# Side-chain changes in an antibody Fv against ribosome modulation factor

The target is ribosome modulation factor: MARDIKLGWDVESLNKAYRQGYMAAVMGMARERCPYRGEVVVAAWEAGWEDGEQALRQDAPGLSDRIA

The starting Fv, with its heavy (H:) and light (L:) chains each numbered sequentially, is: VH: EVQLVESGGGLVQPGGSLRLSCAASGFTLDDFEMNWVRQAPGKGLEWVGEILPKFLGSTTHYAESVKGRFTISRDDSKNSLYLQMNSLKTEDTAVYYCARVYQSGLRYLLPDYNKTPWGQGTTVTVSS VL: DIVMTQTPLSLSVTPGQPASISCKSSQSLLSSEGKNLLNWVLQKPGQSPQRLIYEASKRDSGVPDRFSGSGSGTDFTLKISRVEAEDVGVYYCMQGLRELTFGQGTKLEIK

Modelled complex:
């Protein structure tokens, strides 16, 4: 019962934070716009943001490269 | 056209409450970060608080000077932003603006991302 | 909080002469995507603020090319190559990296 209070976050909350970070990166919002405070949930959000940024860079090369 | 119109300002005594409204037109308000910014007479601009887009959970943040007294909310069905001000102090006297000011980095999904509308402001006077 | 420091706080300029306003931030405004999230905002007398420059150096639509922004990281400059009467007002730098903070403002007057 009390273990959730000591950890502060459950898996569903961390997964939500990750997905929000991923979406923020895809939408072009800066990493610094993370809405959370607290090391664990911020780390989850930033991991999602980094993955979203990476995916965006991989998906964009074909569109942008034809001009160079 | 993208537009913001504030209303609800007025004269109120210290300790009183007031609710400001900001009606948005020309864009879907819950897709954007929205801010309240105030300007005391003869002074500079001061940030009051923000509400993040719905896809970020509509999280709010406040300046330390108003935390615990002011609450930002949004009504998506009316495309309107609100500022509930409680326990007002004389130093809260200002013109209050709502603004859409964060647009850097938005690329594909939000219409009119380059526009940074500010409302015309609504005046709050807190005086005995 | 990111503190924004503007200099000068007041500027009186002969029409046709250049003007320069400095803004220094307490932290780098360079985002993880490599953008300097610094805006310049003008508040003309009796009006609400209007953005002139975003991402340190990009002019908003309709802003004359006599306005230019430069700088990166913590040091930024707004220049007006030839000041006109319509340019009077208060200029603010504003950072958009985190919660908004503003410089103190620079009041531009024609002498």
């Amino acid at each position: 019962m009390a273990r959730d209070i000591k950890l502060g976050w459950d898996v569903e909350s961390l997964n939500k934070a990750y997905r929000q970070g991923y979406m923020a990166a895809v939408m072009g919002m800066a990493r610094e716009r993370c809405p959370y405070r607290g090391e664990v949930v911020v780390a989850a959000w930033e991991a999602g943001w980094e993955d979203g940024e990476q995916a965006l860079r991989q998906d964009a090369p074909g569109l942008s490269d034809r001009i160079a | 056209e993208v537009q913001l119109v504030e209303s609800g300002g007025g004269l109120v005594q210290p300790g009183g409450s007031l609710r400001l409204s900001c009606a948005a037109s020309g864009f879907t308000l819950d897709d954007f970060e929205m801010n309240w910014v105030r300007q005391a007479p003869g002074k500079g601009l001061e940030w009051v608080g923000e509400i993040l887009p719905k896809f970020l959970g509509s999280t709010t943040h406040y300046a330390e000077s108003v935390k615990g007294r002011f609450t930002i909310s949004r009504d998506d069905s009316k495309n309107s932003l609100y500022l509930q001000m409680n326990s007002l102090k004389t130093e809260d006297t200002a013109v209050y603006y709502c603004a859409r000011v964060y647009q850097s980095g938005l690329r594909y999904l939000l219409p009119d991302y380059n526009k940074t509308p500010w409302g015309q402001g609504t005046t709050v006077t807190v005086s005995s | 909080d990111i503190v924004m420091t503007q200099t000068p706080l007041s500027l009186s300029v002969t029409p046709g002469q250049p003007a320069s306003i400095s803004c220094k931030s307490s932290q780098s405004l360079l985002s993880s995507e490599g953008k300097n999230l610094l805006n310049w905002v003008l508040q003309k007398p009796g009006q609400s603020p209007q953005r002139l420059i975003y991402e340190a150096s990009k002019r908003d639509s309709g802003v004359p090319d006599r306005f230019s922004g430069s700088g990166s990281g913590t040091d930024f400059t707004l220049k007006i190559s030839r000041v006109e009467a319509e340019d009077v007002g208060v200029y603010y730098c504003m950072q958009g990296l985190r919660e908004l903070t503003f410089g103190q403002g620079t009041k531009l007057e024609i002498k």

All structures here are predicted, and every verdict on binding is computed from them rather than measured.

1. If L:E33R in CDR-L1 and L:G96Y in CDR-L3 are engineered into the starting Fv, the target is predicted to find it a looser partner. One change reverses a charge, and the other puts a large ring where there was no side chain. Neither Fv can be placed reliably on the target, so contacts cannot explain the decline. The starting design remains the incumbent.

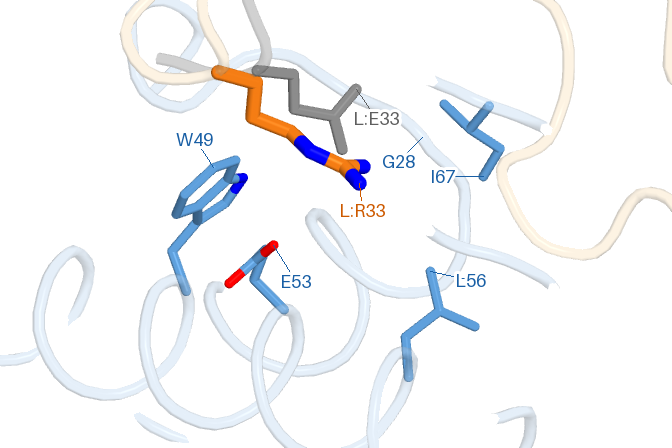
The L:E33R site with target G28, W49, E53, L56 and I67, showing the old side chain in gray, the new one in orange and target residues in blue. The close-ups each come from a single predicted structure, whose polar contacts are dashed; the text counts only contacts that most of the models share.

2. Relative to the incumbent, H:T116D in CDR-H3 makes the modelled interaction neither stronger nor weaker. The aspartate brings a negative charge but finds no lasting partner on the target, which may be why it matters so little. The change is not kept.

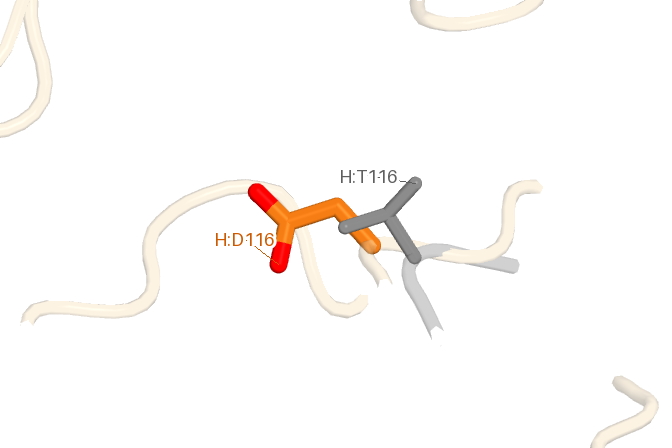
The H:T116D site, with no target residue near enough to be drawn.

3. With H:R107M in CDR-H3 and L:S32H in CDR-L1 in place, the binder is predicted to roughly match the incumbent. The methionine makes no sustained contact. The histidine lies against target R31 and hydrogen-bonds to it, while a backbone hydrogen bond links it to target E32. These plausible contacts bring no overall gain, and both changes are dropped.

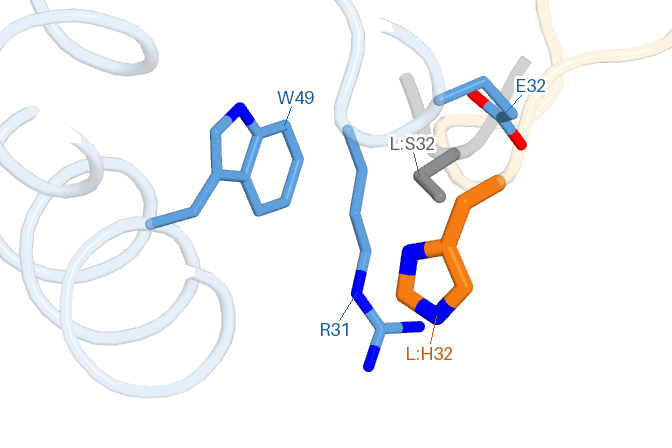
The L:S32H site with target R31, E32 and W49.

4. If H:L106F is built into CDR-H3, the target is expected to find the Fv an essentially unchanged partner. The phenylalanine rests on target M27. Aromatic rings generally pair well with methionine, but this pairing seems insufficient to improve an Fv whose placement is uncertain to begin with. Leucine stays.

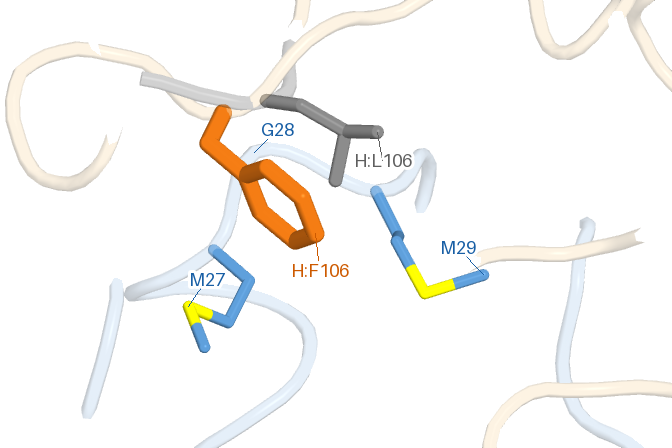
The H:L106F site with target M27, G28 and M29.

5. Relative to the incumbent, H:Q103E and H:Y108R together make the computed interaction weaker. CDR-H3 acquires opposite charges and gives up an aromatic ring. There is no dependable binding geometry before or after, so the structural cause is unknown, and the starting design stands.

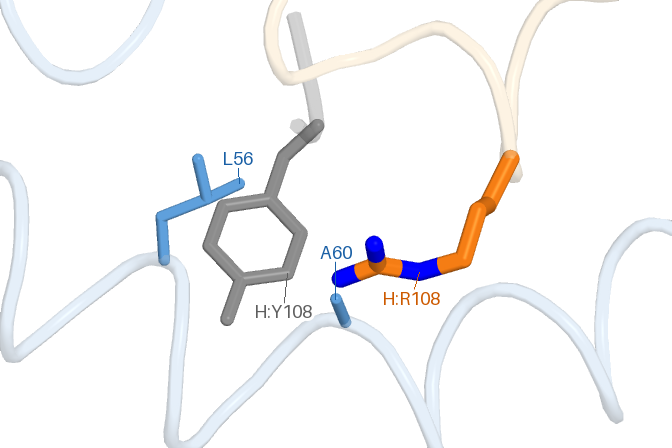
The H:Y108R site with target L56 and A60, the old binder superimposed on the new pose.

6. With H:L52F in place in CDR-H2, the binder is predicted to outbind the incumbent by a wide margin. Whereas the leucine version has no settled position on the target, the phenylalanine sits against target R33 and P35. A flat aromatic face suits both the guanidinium group of arginine and the ring of proline, and it probably supplies an anchor that branched leucine cannot. As the sole change, H:L52F earns the credit, and this design becomes the incumbent.

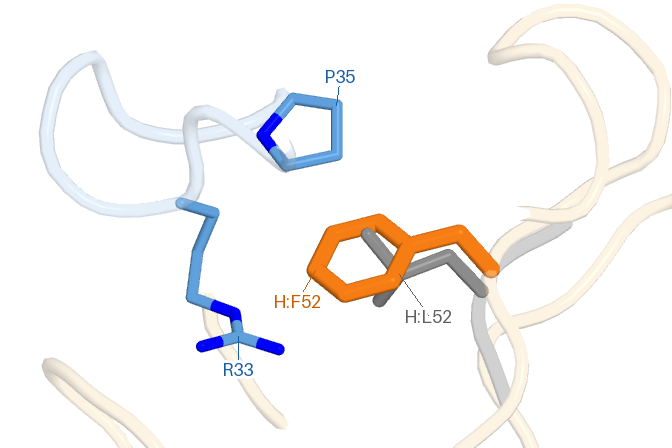
The H:L52F site with target R33 and P35.

7. If H:Y113A in CDR-H3 and L:R98Q in CDR-L3 are introduced, the target is predicted to find the Fv a looser partner. Neither tyrosine nor alanine at H:113 engages the target consistently. Glutamine at L:98 keeps the backbone hydrogen bond to target R33 but loses the arginine's packing against target E32. New contacts of H:P53 with target M29 and H:F55 with target A24 do not compensate. Removing a positive charge beside a glutamate may be the cost, although the tyrosine could also support the shape of its loop. Both changes are discarded.

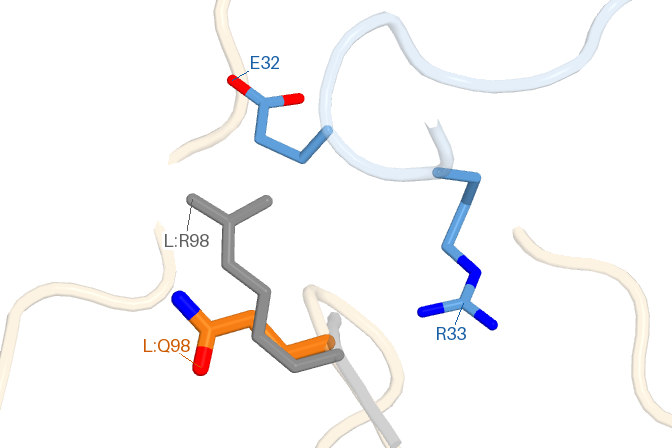
The L:R98Q site with target E32 and R33.

8. Relative to the incumbent, H:G57T in CDR-H2 leaves the predicted interaction about as strong as before. Glycine only grazes target Q20, and threonine grazes target K16 and Q20, while nearby H:F55 gains contact with target A24. The small neutral side chain apparently approaches these polar residues without forming a useful bond. It is not carried forward.

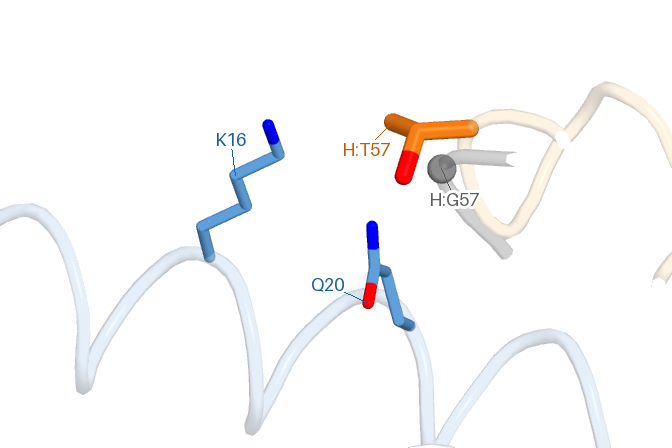
The H:G57T site with target K16 and Q20.

9. With H:L106V in place in CDR-H3, the modelled binder appears to match the incumbent. Leucine here only brushes target M27, whereas valine packs against it and the two backbones share a hydrogen bond. The closer contact yields no clear benefit. Together with design 4, this suggests that H:106 tolerates hydrophobic side chains of quite different sizes. Leucine is again retained.

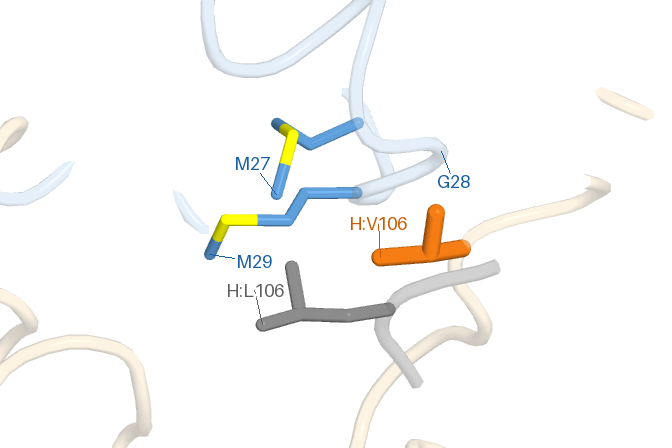
The H:L106V site with target M27, G28 and M29.

10. If H:R107S and L:S32D are engineered into this binder, the target is expected to hold it more loosely. Serine forfeits the arginine's hydrogen bonds to the backbone of target A25 and V26, along with its packing against target M27 and G28. Aspartate at L:32 preserves the contacts with target R31 and E32, but sets a negative charge near that glutamate. Either effect could outweigh the gains elsewhere, which include hydrogen bonds from H:Y102 to target R33 and from H:S104 to the backbone of target M27. Neither change is kept.

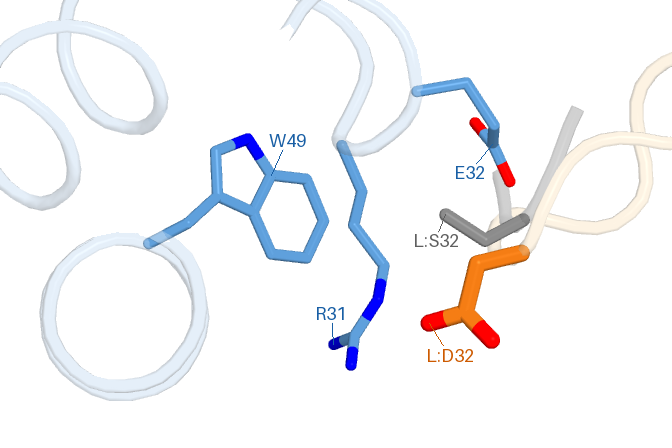
The L:S32D site with target R31, E32 and W49.

11. Relative to the incumbent, H:Y102H in CDR-H3 and L:S32W in CDR-L1 make the computed interaction stronger. Histidine meets target R33, where tyrosine had no persistent contact. Tryptophan retains the serine's packing against target R31 and its backbone hydrogen bond to target E32, and its broad indole also reaches target W49 and E50. In CDR-H2, H:F52 adds contact with target C34, and H:L56 with target P35. Greater buried surface is a likely explanation, though the share of each change is unknown. Both pass into the new incumbent.

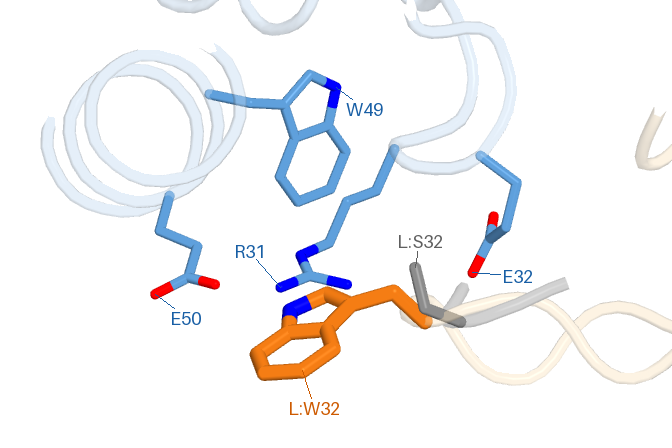
The L:S32W site with target R31, E32, W49 and E50.

12. With H:G57D in CDR-H2 and L:E33Q in CDR-L1 in place, the binder is predicted to outbind the incumbent. Aspartate forms a salt bridge with target K16 and a hydrogen bond to target Q20, interactions that neither glycine nor threonine provided. H:F55 also gains a backbone hydrogen bond to target Q20. Glutamine at L:33 stays against target W49 while removing a negative charge close to target E32. Each change plausibly improves the electrostatic fit, but neither is tested alone. The pair is carried forward.

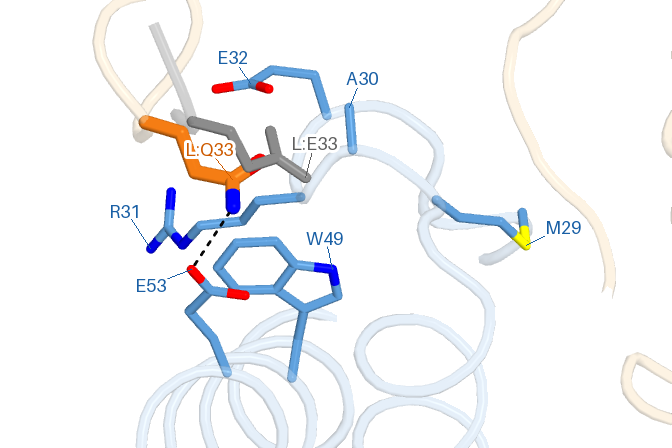
The L:E33Q site with nearby target residues, including R31, E32, W49 and E53.

13. If H:R107H and H:L109T are built into CDR-H3, the target is predicted to find the Fv much the same partner. In the incumbent, the arginine packs only against target G28, and histidine gives up that contact. Neither residue at H:109 has a stable contact with the target. Both positions seem peripheral in this setting, and the incumbent is retained.

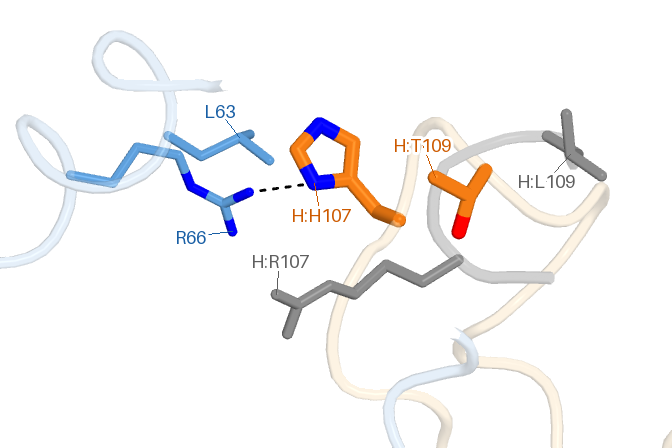
The H:R107H and H:L109T sites with target L63 and R66, the old binder superimposed on the new pose.

14. Relative to the incumbent, H:F52I in CDR-H2 makes the modelled interaction far weaker. Phenylalanine spans target M29, R33 and P35, but isoleucine reaches only the proline. Neighbouring H:P53 picks up target M29 without making good the loss. Since leucine and isoleucine both fare much worse than phenylalanine, the site appears to need the breadth and flatness of a ring as well as hydrophobicity. H:F52 stays.

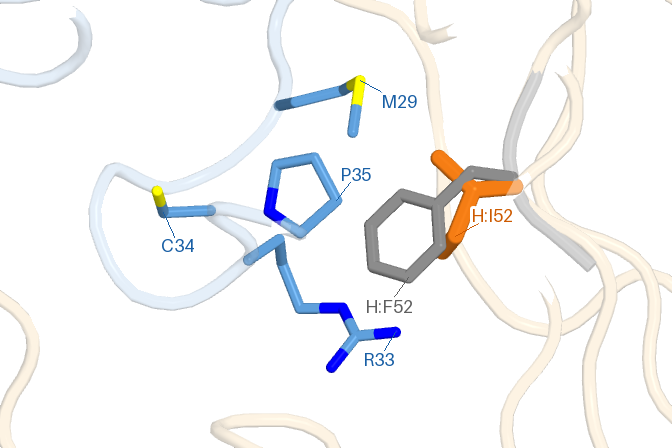
The H:F52I site with target M29, R33, C34 and P35.

15. With H:Y108F in CDR-H3 and L:S31N in CDR-L1 in place, the binder is expected to underperform the incumbent. Tyrosine rests against target R66, whereas phenylalanine only skims target L63 and R66. Asparagine presses against target E32, which serine scarcely reached, and L:Q33 loses its contact with target W49. The larger residue at L:31 may disturb the seating of CDR-L1, though the missing tyrosine hydroxyl could also contribute. Both changes are set aside.

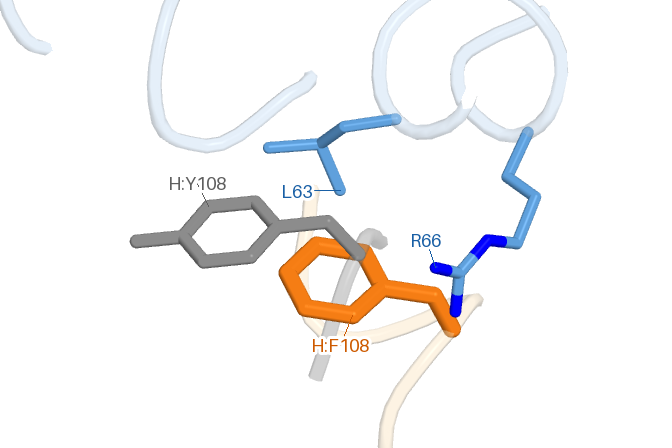
The H:Y108F site in design 15 with target L63 and R66, the old binder superimposed on the new pose.

16. If H:Y108F is instead paired with L:G96N in CDR-L3, the target is predicted to find the Fv an essentially unchanged partner. The ring at H:108 trades contact with target R66 for target L63, and asparagine at L:96, like glycine, has only a glancing contact with target R33. This points toward L:S31N as the liability in design 15, although H:Y108F is never examined by itself. The incumbent stands.

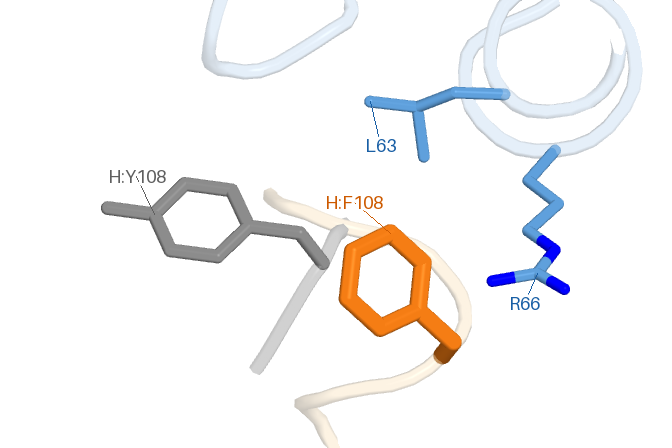
The H:Y108F site in design 16 with target L63 and R66, the old binder superimposed on the new pose.

The best overall is design 12, which carries H:L52F, H:G57D, H:Y102H, L:S32W and L:E33Q. Its interface is modelled with confidence, and its predicted binding is far better than that of the starting Fv.

Its sequence is: VH: EVQLVESGGGLVQPGGSLRLSCAASGFTLDDFEMNWVRQAPGKGLEWVGEIFPKFLDSTTHYAESVKGRFTISRDDSKNSLYLQMNSLKTEDTAVYYCARVHQSGLRYLLPDYNKTPWGQGTTVTVSS VL: DIVMTQTPLSLSVTPGQPASISCKSSQSLLSWQGKNLLNWVLQKPGQSPQRLIYEASKRDSGVPDRFSGSGSGTDFTLKISRVEAEDVGVYYCMQGLRELTFGQGTKLEIK

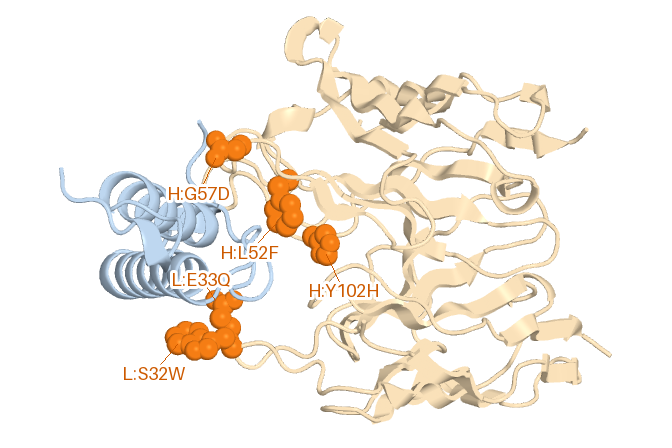
The whole final complex, with the target in pale blue, the binder in pale orange and side chains that differ from the start as orange spheres.

The predictions favor, above all, phenylalanine at H:52, lying across target M29, R33 and P35. Around it, the acidic H:E33 and H:E50 form salt bridges with target R33, and H:H102 packs against the same arginine. H:L56, H:T59 and the framework residue H:H61 gather around target P35, while H:F55 covers the nonpolar patch of target M23, A24, M27 and M29. Of these contacts, only that of H:52 is tested in isolation.

Toward the edges, the favored design has a large aromatic at L:32 reaching target R31, W49 and E50, a neutral amide at L:33, and an acid at H:57 facing target K16. It keeps L:R98 against target E32 and L:E99 paired with target R37. H:106 appears to accept various hydrophobic side chains with little consequence.

The predictions argue most clearly against branched aliphatic residues at H:52. More tentatively, because the evidence comes from paired changes, they discourage acids at L:32 or L:33 near target E32, the loss of arginine at L:98, and asparagine in place of the small serine at L:31.